# Side-chain replacements in a minibinder against an Arc family protein

The target was an Arc family DNA-binding protein from Gilliamella, possibly a single domain of the full protein.

Target sequence: MTTIKPFPTRLPSDLRSYLEEKANVNKRSLNNELVDRLEVTRVIKNITQINLREIIYEILILERYKNELKAITSEYGKLRDSYVA

The site ran along the target's helical surface from V40 to V84. It offered aliphatic side chains such as I44, L62, L69 and L79, the aromatic rings of Y65, Y76 and Y83, and charged groups including E58 and R80. The starting minibinder had 94 residues and faced this surface mainly with its first helix.

Starting binder sequence: DKKKDKSKKERKKLKEKLEELFEKIMDIIDRIIEHAEKIIKKAKKLLELFKKNGADEDDIDELEAAIASLRAIKKEMEKEKDDAKEEHDEIMNQ

The two are predicted to dock like this:
């Protein structure tokens, strides 16, 4: 009984050769090379989502500035109308 | 003559308030443009990282859409600044 079940997969030959070369350079099995690359992708995905949320939040702050601008432009328009009347 | 003087004094006060509001409008627009430019620079650096590390096309597209939205905001604000200045100059030259 093992704690890790095997998952057979087929890789395109160019990709397999590339990964075998990198596994050799990194002094680890092909399986460990694949696992590392998948884990890096998973971590990067999470960091990416966090950074996207921060950018969206900054866009919402810009919308607050735009609402302030709208309010003060409305005030300007009222005074302008009184001035030219 | 007294009625005329009161009206002229009231118009001068309105003119001064219009100048004050105009300057605030220009400042807020400049702040929006500056903030948008800073976010775009940060988002472009993040986009570079996405492409280098083989991020999903959907994540790249989402980030590119966010950058496009920020550029649209910047362009809208630049137009609004020009329009507001033109209107203000017309009013002040009456």
């Amino acid at each position: 009984m093992t704690t890790i079940k095997p998952f057979p997969t087929r890789l395109p030959s160019d990709l397999r050769s590339y990964l075998e070369e990198k596994a050799n350079v990194n002094k680890r099995s092909l399986n460990n090379e694949l696992v590392d690359r998948l884990e890096v992708t998973r971590v990067i995905k999470n960091i990416t989502q966090i950074n996207l949320r921060e950018i969206i939040y900054e866009i919402l702050i810009l919308e607050r500035y735009k609402n302030e601008l709208k309010a003060i432009t409305s005030e300007y328009g009222k005074l302008r109308d009184s001035y030219v009347a | 003559d007294k009625k005329k003087d009161k009206s002229k004094k009231e118009r001068k006060k309105l003119k001064e308030k219009l100048e004050e509001l105009f300057e605030k409008i220009m400042d807020i627009i400049d702040r929006i443009i500056e903030h948008a430019e800073k976010i775009i620079k940060k988002a472009k650096k993040l986009l570079e990282l996405f492409k280098k590390n083989g991020a999903d096309e959907d994540d790249i597209d989402e980030l590119e859409a966010a950058i496009a939205s920020l550029r649209a905001i910047k362009k809208e604000m630049e137009k609004e600044k020009d329009d507001a200045k033109e209107e203000h100059d017309e009013i002040m030259n009456q």

Every structure described here, and every gain, loss or tie, was computed rather than measured. All replacements were made in the binder, and each mutant was compared with the baseline, the best design up to that point.

## Mutant 1: L18Y, K24L and D56E

The combination of L18Y, K24L and D56E scored level with the baseline. In the first helix, Y18 gained a hydrogen bond to target Y76 but lost leucine's contact with Y83. L24 met target I72 as lysine had, and loop residue E56 formed a new salt bridge with target K45. The added polar interactions brought no net advantage.

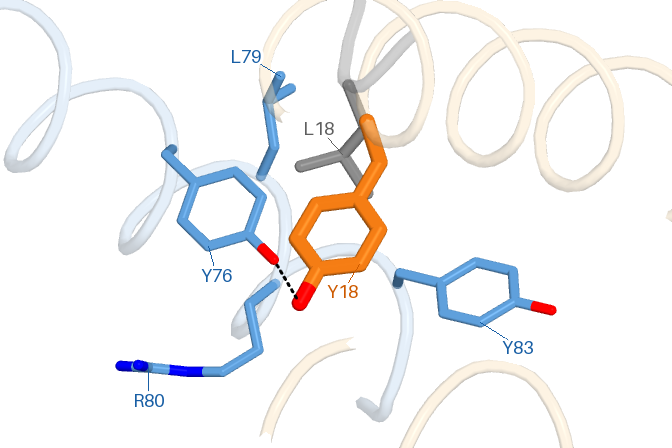
L18Y beside target Y76, L79, R80 and Y83, with the old side chain gray, the new one orange and target residues blue. Throughout, dashed lines are the polar contacts of just the one model drawn; the text counts only contacts that most of the models share.

## Mutant 2: K15R, F22H and E48A

Replacements K15R, F22H and E48A left predicted binding essentially unchanged. Arginine preserved lysine's contact with target Y83 and added a hydrogen bond to it. Binder position 22 only grazed target Y76 with either ring, and position 48 stayed clear of the target.

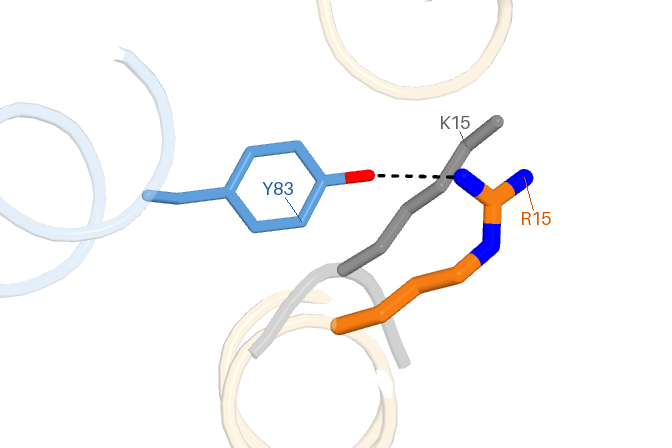
K15R next to target Y83.

## Mutant 3: L21I and E76I

With L21I and E76I, the design tied the baseline. Isoleucine, similar to leucine in size and hydrophobicity, retained the contacts with target I72, E75 and Y76 and also reached L79. Binder position 76, in the second helix, lay outside the interface.

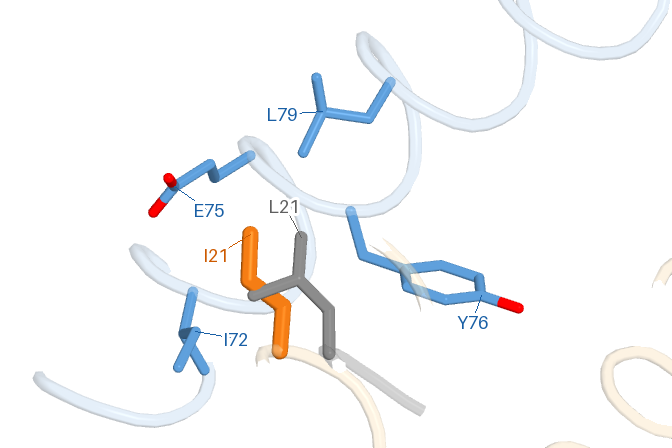
L21I among target I72, E75, Y76 and L79.

## Mutant 4: L21E and L63V

The L21E and L63V mutant also scored alongside the baseline. E21 exchanged target I72 for L79 while staying against E75 and Y76, and binder position 63 engaged nothing on the target. Tolerance of a carboxylate suggested that position 21 was not tightly buried.

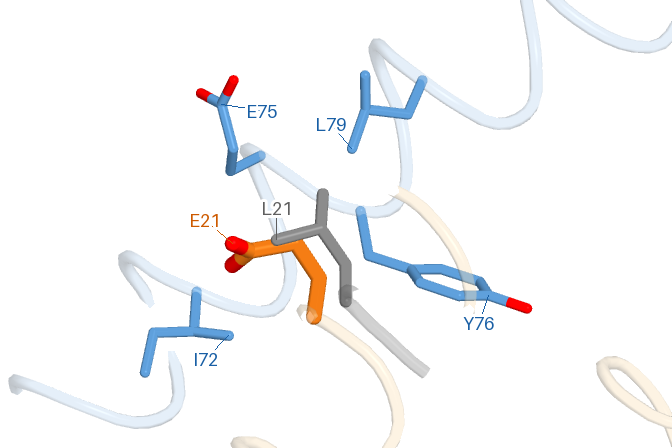
L21E with target I72, E75, Y76 and L79.

## Mutant 5: E62D and A66L

Together, E62D and A66L were predicted to strengthen binding, and this mutant became the baseline. Neither original second-helix residue had a lasting contact with the target. D62 still had none, while L66 brushed target I55 and I59. Leucine may have helped fill a hydrophobic gap, but so faint a contact explained little, and neither replacement was tested alone.

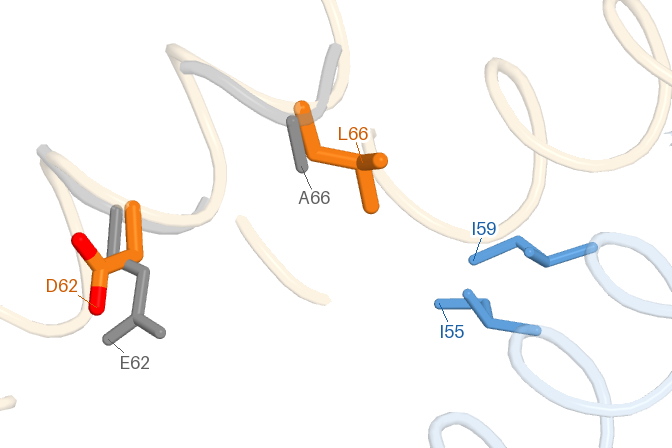
A66L and E62D with target I55 and I59, the old binder superimposed on the new pose.

## Mutant 6: L21V, I29P and A43Y

Introducing L21V, I29P and A43Y made no clear difference to predicted binding. V21 kept leucine's target partners and added L79, while Y43 rested against target I55, which alanine had scarcely reached. P29 maintained contact with target L69, although proline usually strains a helix.

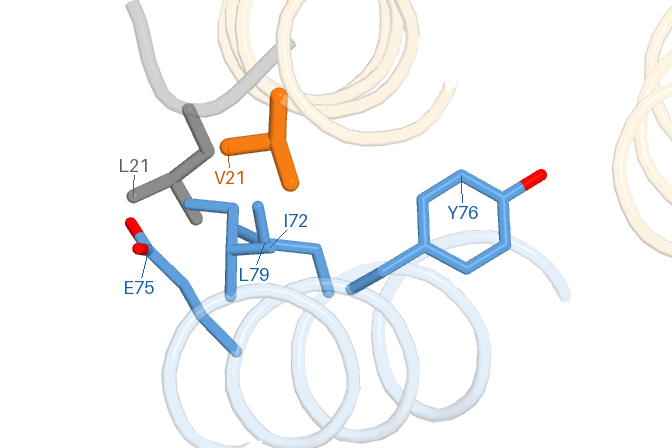
L21V alongside target I72, E75, Y76 and L79.

## Mutant 7: L49N and G54N

The pair L49N and G54N scored on a par with the baseline. Near the end of the first helix, N49 gave up leucine's contact with target I44 and only skimmed I47. Binder loop position 54 remained uninvolved. The leucine contact therefore appeared dispensable.

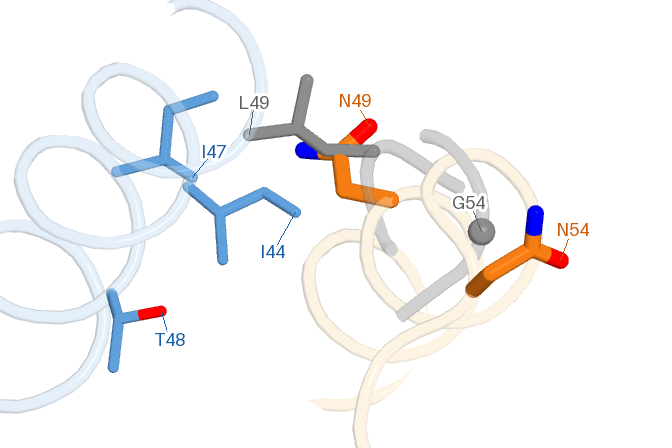
L49N and G54N, shown with target I44, I47 and T48.

## Mutant 8: L18V, I32E and L49R

The mutant carrying L18V, I32E and L49R scored below the baseline. V18 no longer reached target Y83, and position 49 shifted from target I44 to I47. Midway along the first helix, I32 had lain against target Y65, K66 and L69, whereas glutamate touched L62 and K66. Placing a charge in this largely hydrophobic patch was a plausible cost, though the other replacements could have contributed.

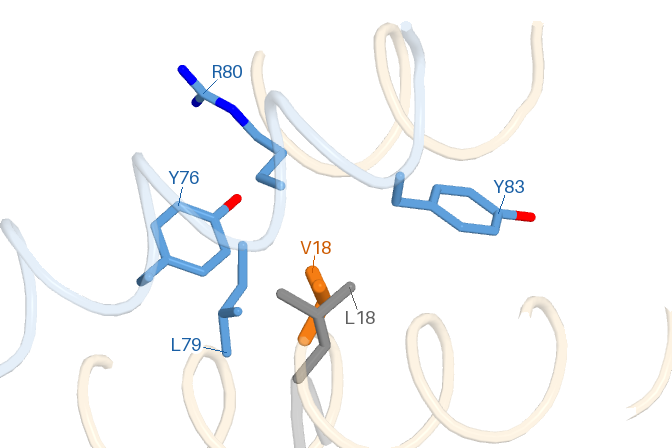
L18V facing target Y76, L79, R80 and Y83.

## Mutant 9: K24E, F50L and A55G

Predicted binding held steady with K24E, F50L and A55G. Position 24 touched target I72 despite the charge reversal, presumably through the side chain's methylene groups. L50 made only glancing contact with target I44 and T48, where phenylalanine had rested on T48. Binder loop position 55 stayed off the target.

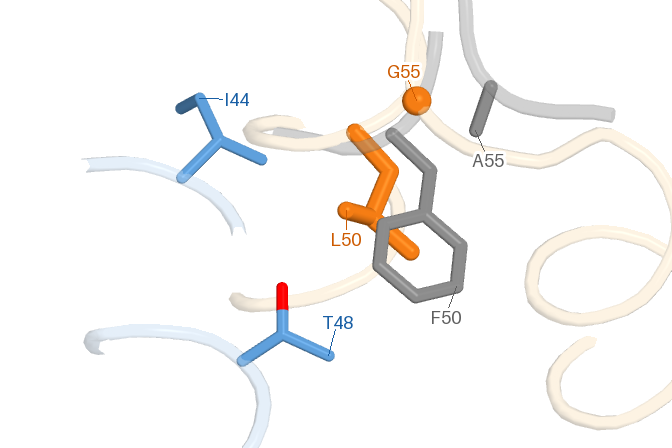
F50L and A55G, shown with target I44 and T48.

## Mutant 10: K17Y and L18F

Combining K17Y with L18F was predicted to weaken binding. Y17 kept lysine's contact with target L79 and added a hydrogen bond to E75. F18 retained target Y76, L79 and R80 but lost Y83. Mutant 1 had lost that same contact without a net penalty, so the contacts did not settle the cause.

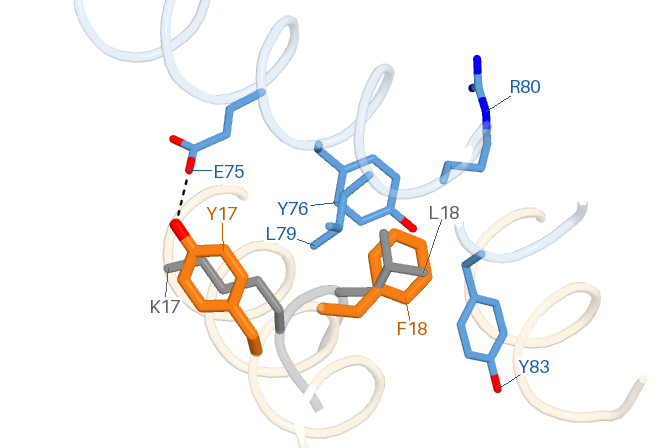
L18F and K17Y near target E75, Y76, L79, R80 and Y83.

## Mutant 11: R11D, R31Y and L49F

Replacements R11D, R31Y and L49F put the design below the baseline. R11 had hydrogen-bonded to the backbone of target Y83, whereas the shorter, acidic D11 touched that residue without bonding. Y31 kept arginine's contact with target Y65, and F49 spanned target I44 and I47. The missing hydrogen bond was one possible cause, but it was not isolated.

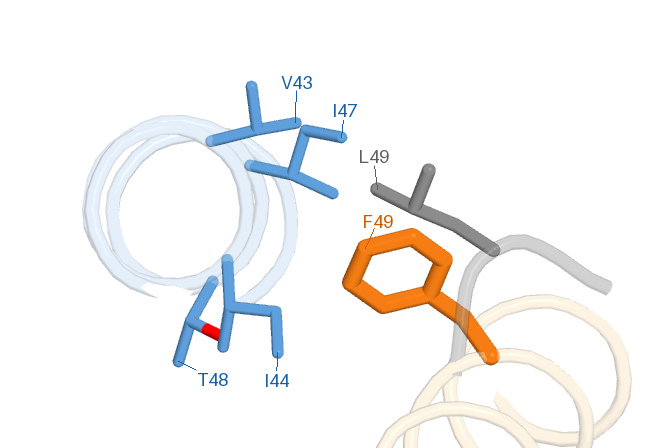
L49F beside target V43, I44, I47 and T48.

## Mutant 12: I32V, L46Y and Q94W

Binding was predicted to weaken with I32V, L46Y and Q94W. V32 touched target L62, Y65 and K66 but, like glutamate earlier, missed L69. Y46 traded target T48 for I47 and hydrogen-bonded to N51. At the binder's C terminus, W94 lay against target Y83 and V84, where glutamine had hardly touched V84. The lower score despite these additions hinted that isoleucine's extra carbon mattered.

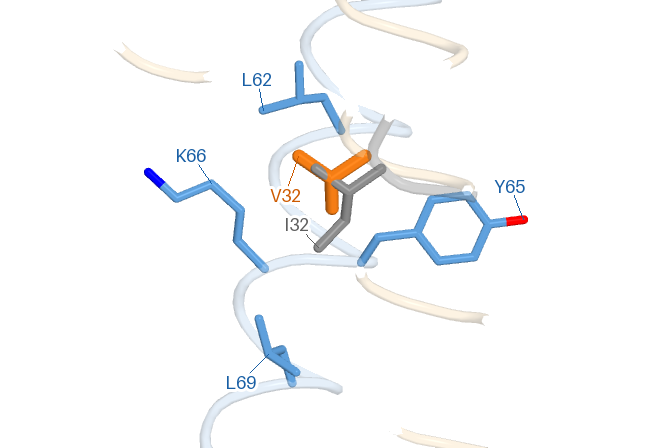
I32V among target L62, Y65, K66 and L69.

## Mutant 13: E87D and Q94Y

The E87D and Q94Y mutant matched the baseline. In the second helix, the shorter D87 preserved the salt bridge with target R80. Y94 contacted target Y83 and V84 and hydrogen-bonded to the V84 backbone, yet this fuller terminal contact yielded no evident benefit.

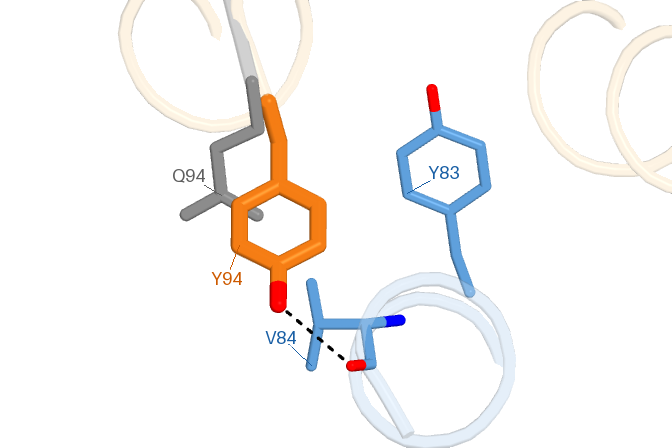
Q94Y with target Y83 and V84, the old binder superimposed on the new pose.

## Mutant 14: K24A, I39S and I91T

With K24A, I39S and I91T, the mutant scored above the baseline and replaced it. A24 largely withdrew from target I72, and S39 only brushed target I55, E58 and I59, where isoleucine had leaned on E58 and I59. In the second helix, T91 kept isoleucine's contacts with target R80 and Y83 and added a hydrogen bond to R80. A hydroxyl plausibly suited this charged neighbor, although the gain could be assigned only to the whole set.

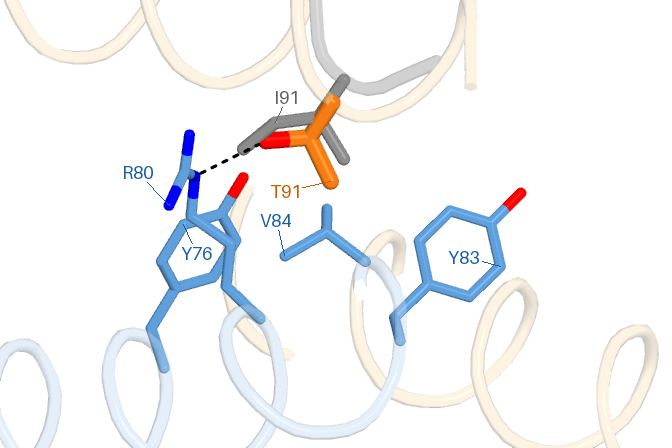
I91T near target Y76, R80, Y83 and V84.

## Mutant 15: L21M, I32R and A55V

The set L21M, I32R and A55V scored below the new baseline. M21 lost target I72, as E21 had without penalty, and binder V55 kept alanine's contact with target I44. R32 hydrogen-bonded to the backbone of target L62 but lost L69. That loss had now accompanied a decline with glutamate, valine and arginine, making position 32 the likeliest cause.

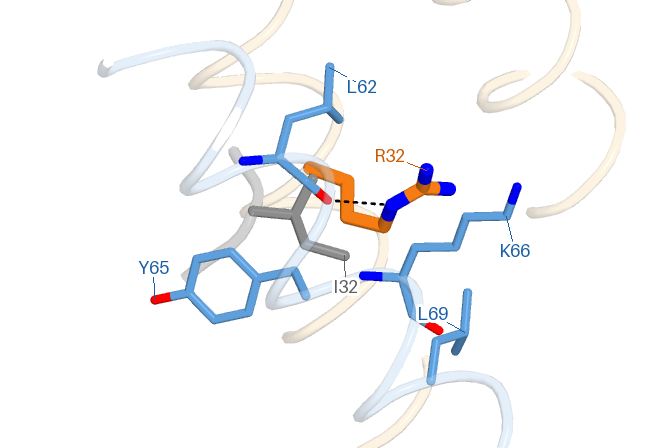
I32R with target L62, Y65, K66 and L69.

## Mutant 16: K4H and L14M

K4H and L14M had no appreciable effect on predicted binding. Binder position 4 lay away from the interface. The flexible, hydrophobic M14 preserved leucine's contacts with target L79 and Y83 and also reached S82.

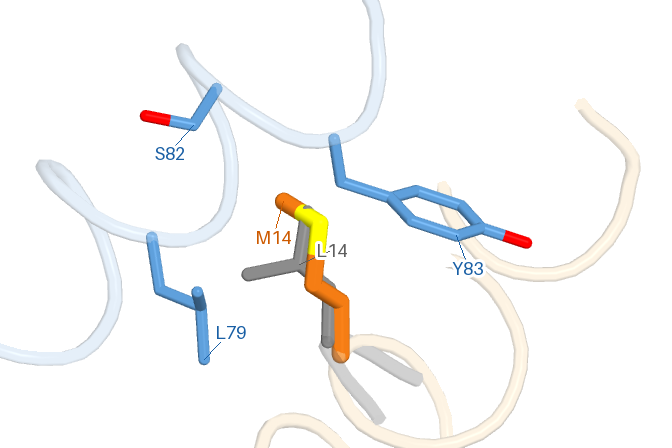
L14M beside target L79, S82 and Y83.

## Mutant 17: K38M and L49H

Pairing K38M with L49H was predicted to weaken binding. M38 still touched target E58 but offered it no positive charge, and H49 still met target I47. Nearby, binder N53 shifted from target V43 and I47 to I44, and binder A55 lost I44. Either the lost charge or this rearrangement may have been responsible.

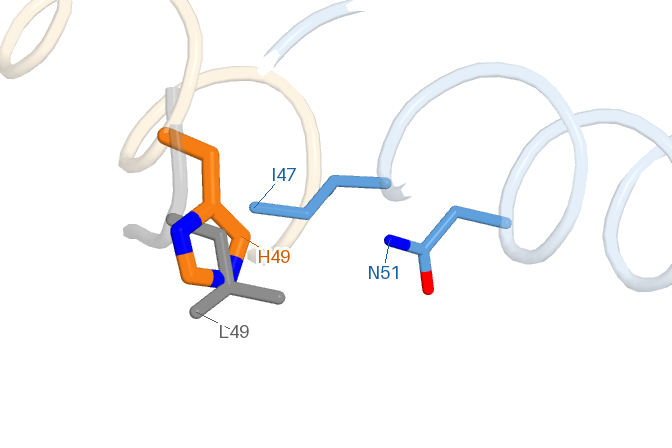
L49H next to target I47 and N51.

## The resulting design

Mutant 14 was the best design overall. It carried K24A, I39S, E62D, A66L and I91T, scored above the starting binder and had a confidently predicted interface.

Final binder sequence: DKKKDKSKKERKKLKEKLEELFEAIMDIIDRIIEHAEKSIKKAKKLLELFKKNGADEDDIDDLEALIASLRAIKKEMEKEKDDAKEEHDETMNQ

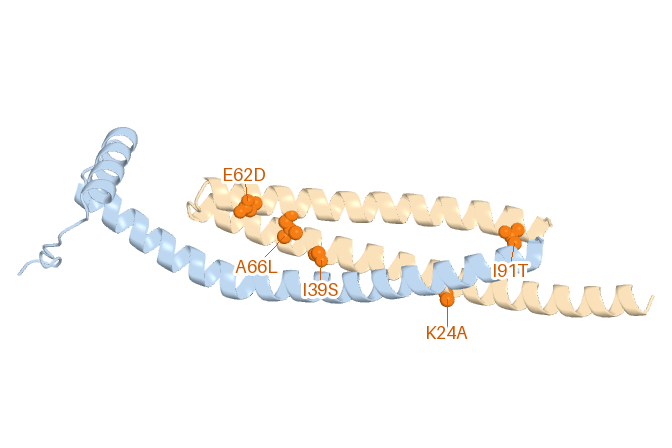
The final complex, with the target pale blue, the binder pale orange and side chains differing from the start as orange spheres.

## What the predictions favored

The predictions favored a long hydrophobic stripe with polar partners along its edges. The strongest case was for binder I32, set among target L62, Y65, K66 and L69. Smaller or charged residues there appeared only in lower-scoring mutants, though always with other replacements. Binder I25 and I28 continued the stripe toward target I72, and L18 fitted among target Y76, L79, R80 and Y83. Tyrosine was tolerated at position 18, but nothing tried surpassed leucine.

The best design hydrogen-bonded to target Y83 through R11 and to Y76 through H88, and met target R80 with an acid at position 87 and a hydroxyl at 91. Binder K38 and K42 complemented target E58 and E54. It also combined small residues at binder positions 24 and 39 with leucine at 66, although their separate contributions remained unknown.

Position 21 accepted varied side chains. The changes to avoid, on these predictions, were disturbing I32 and, more tentatively, removing the basic residues at 11 and 38 or placing arginine, phenylalanine or histidine at 49. Extra hydrogen bonds alone were no reliable guide to a better design.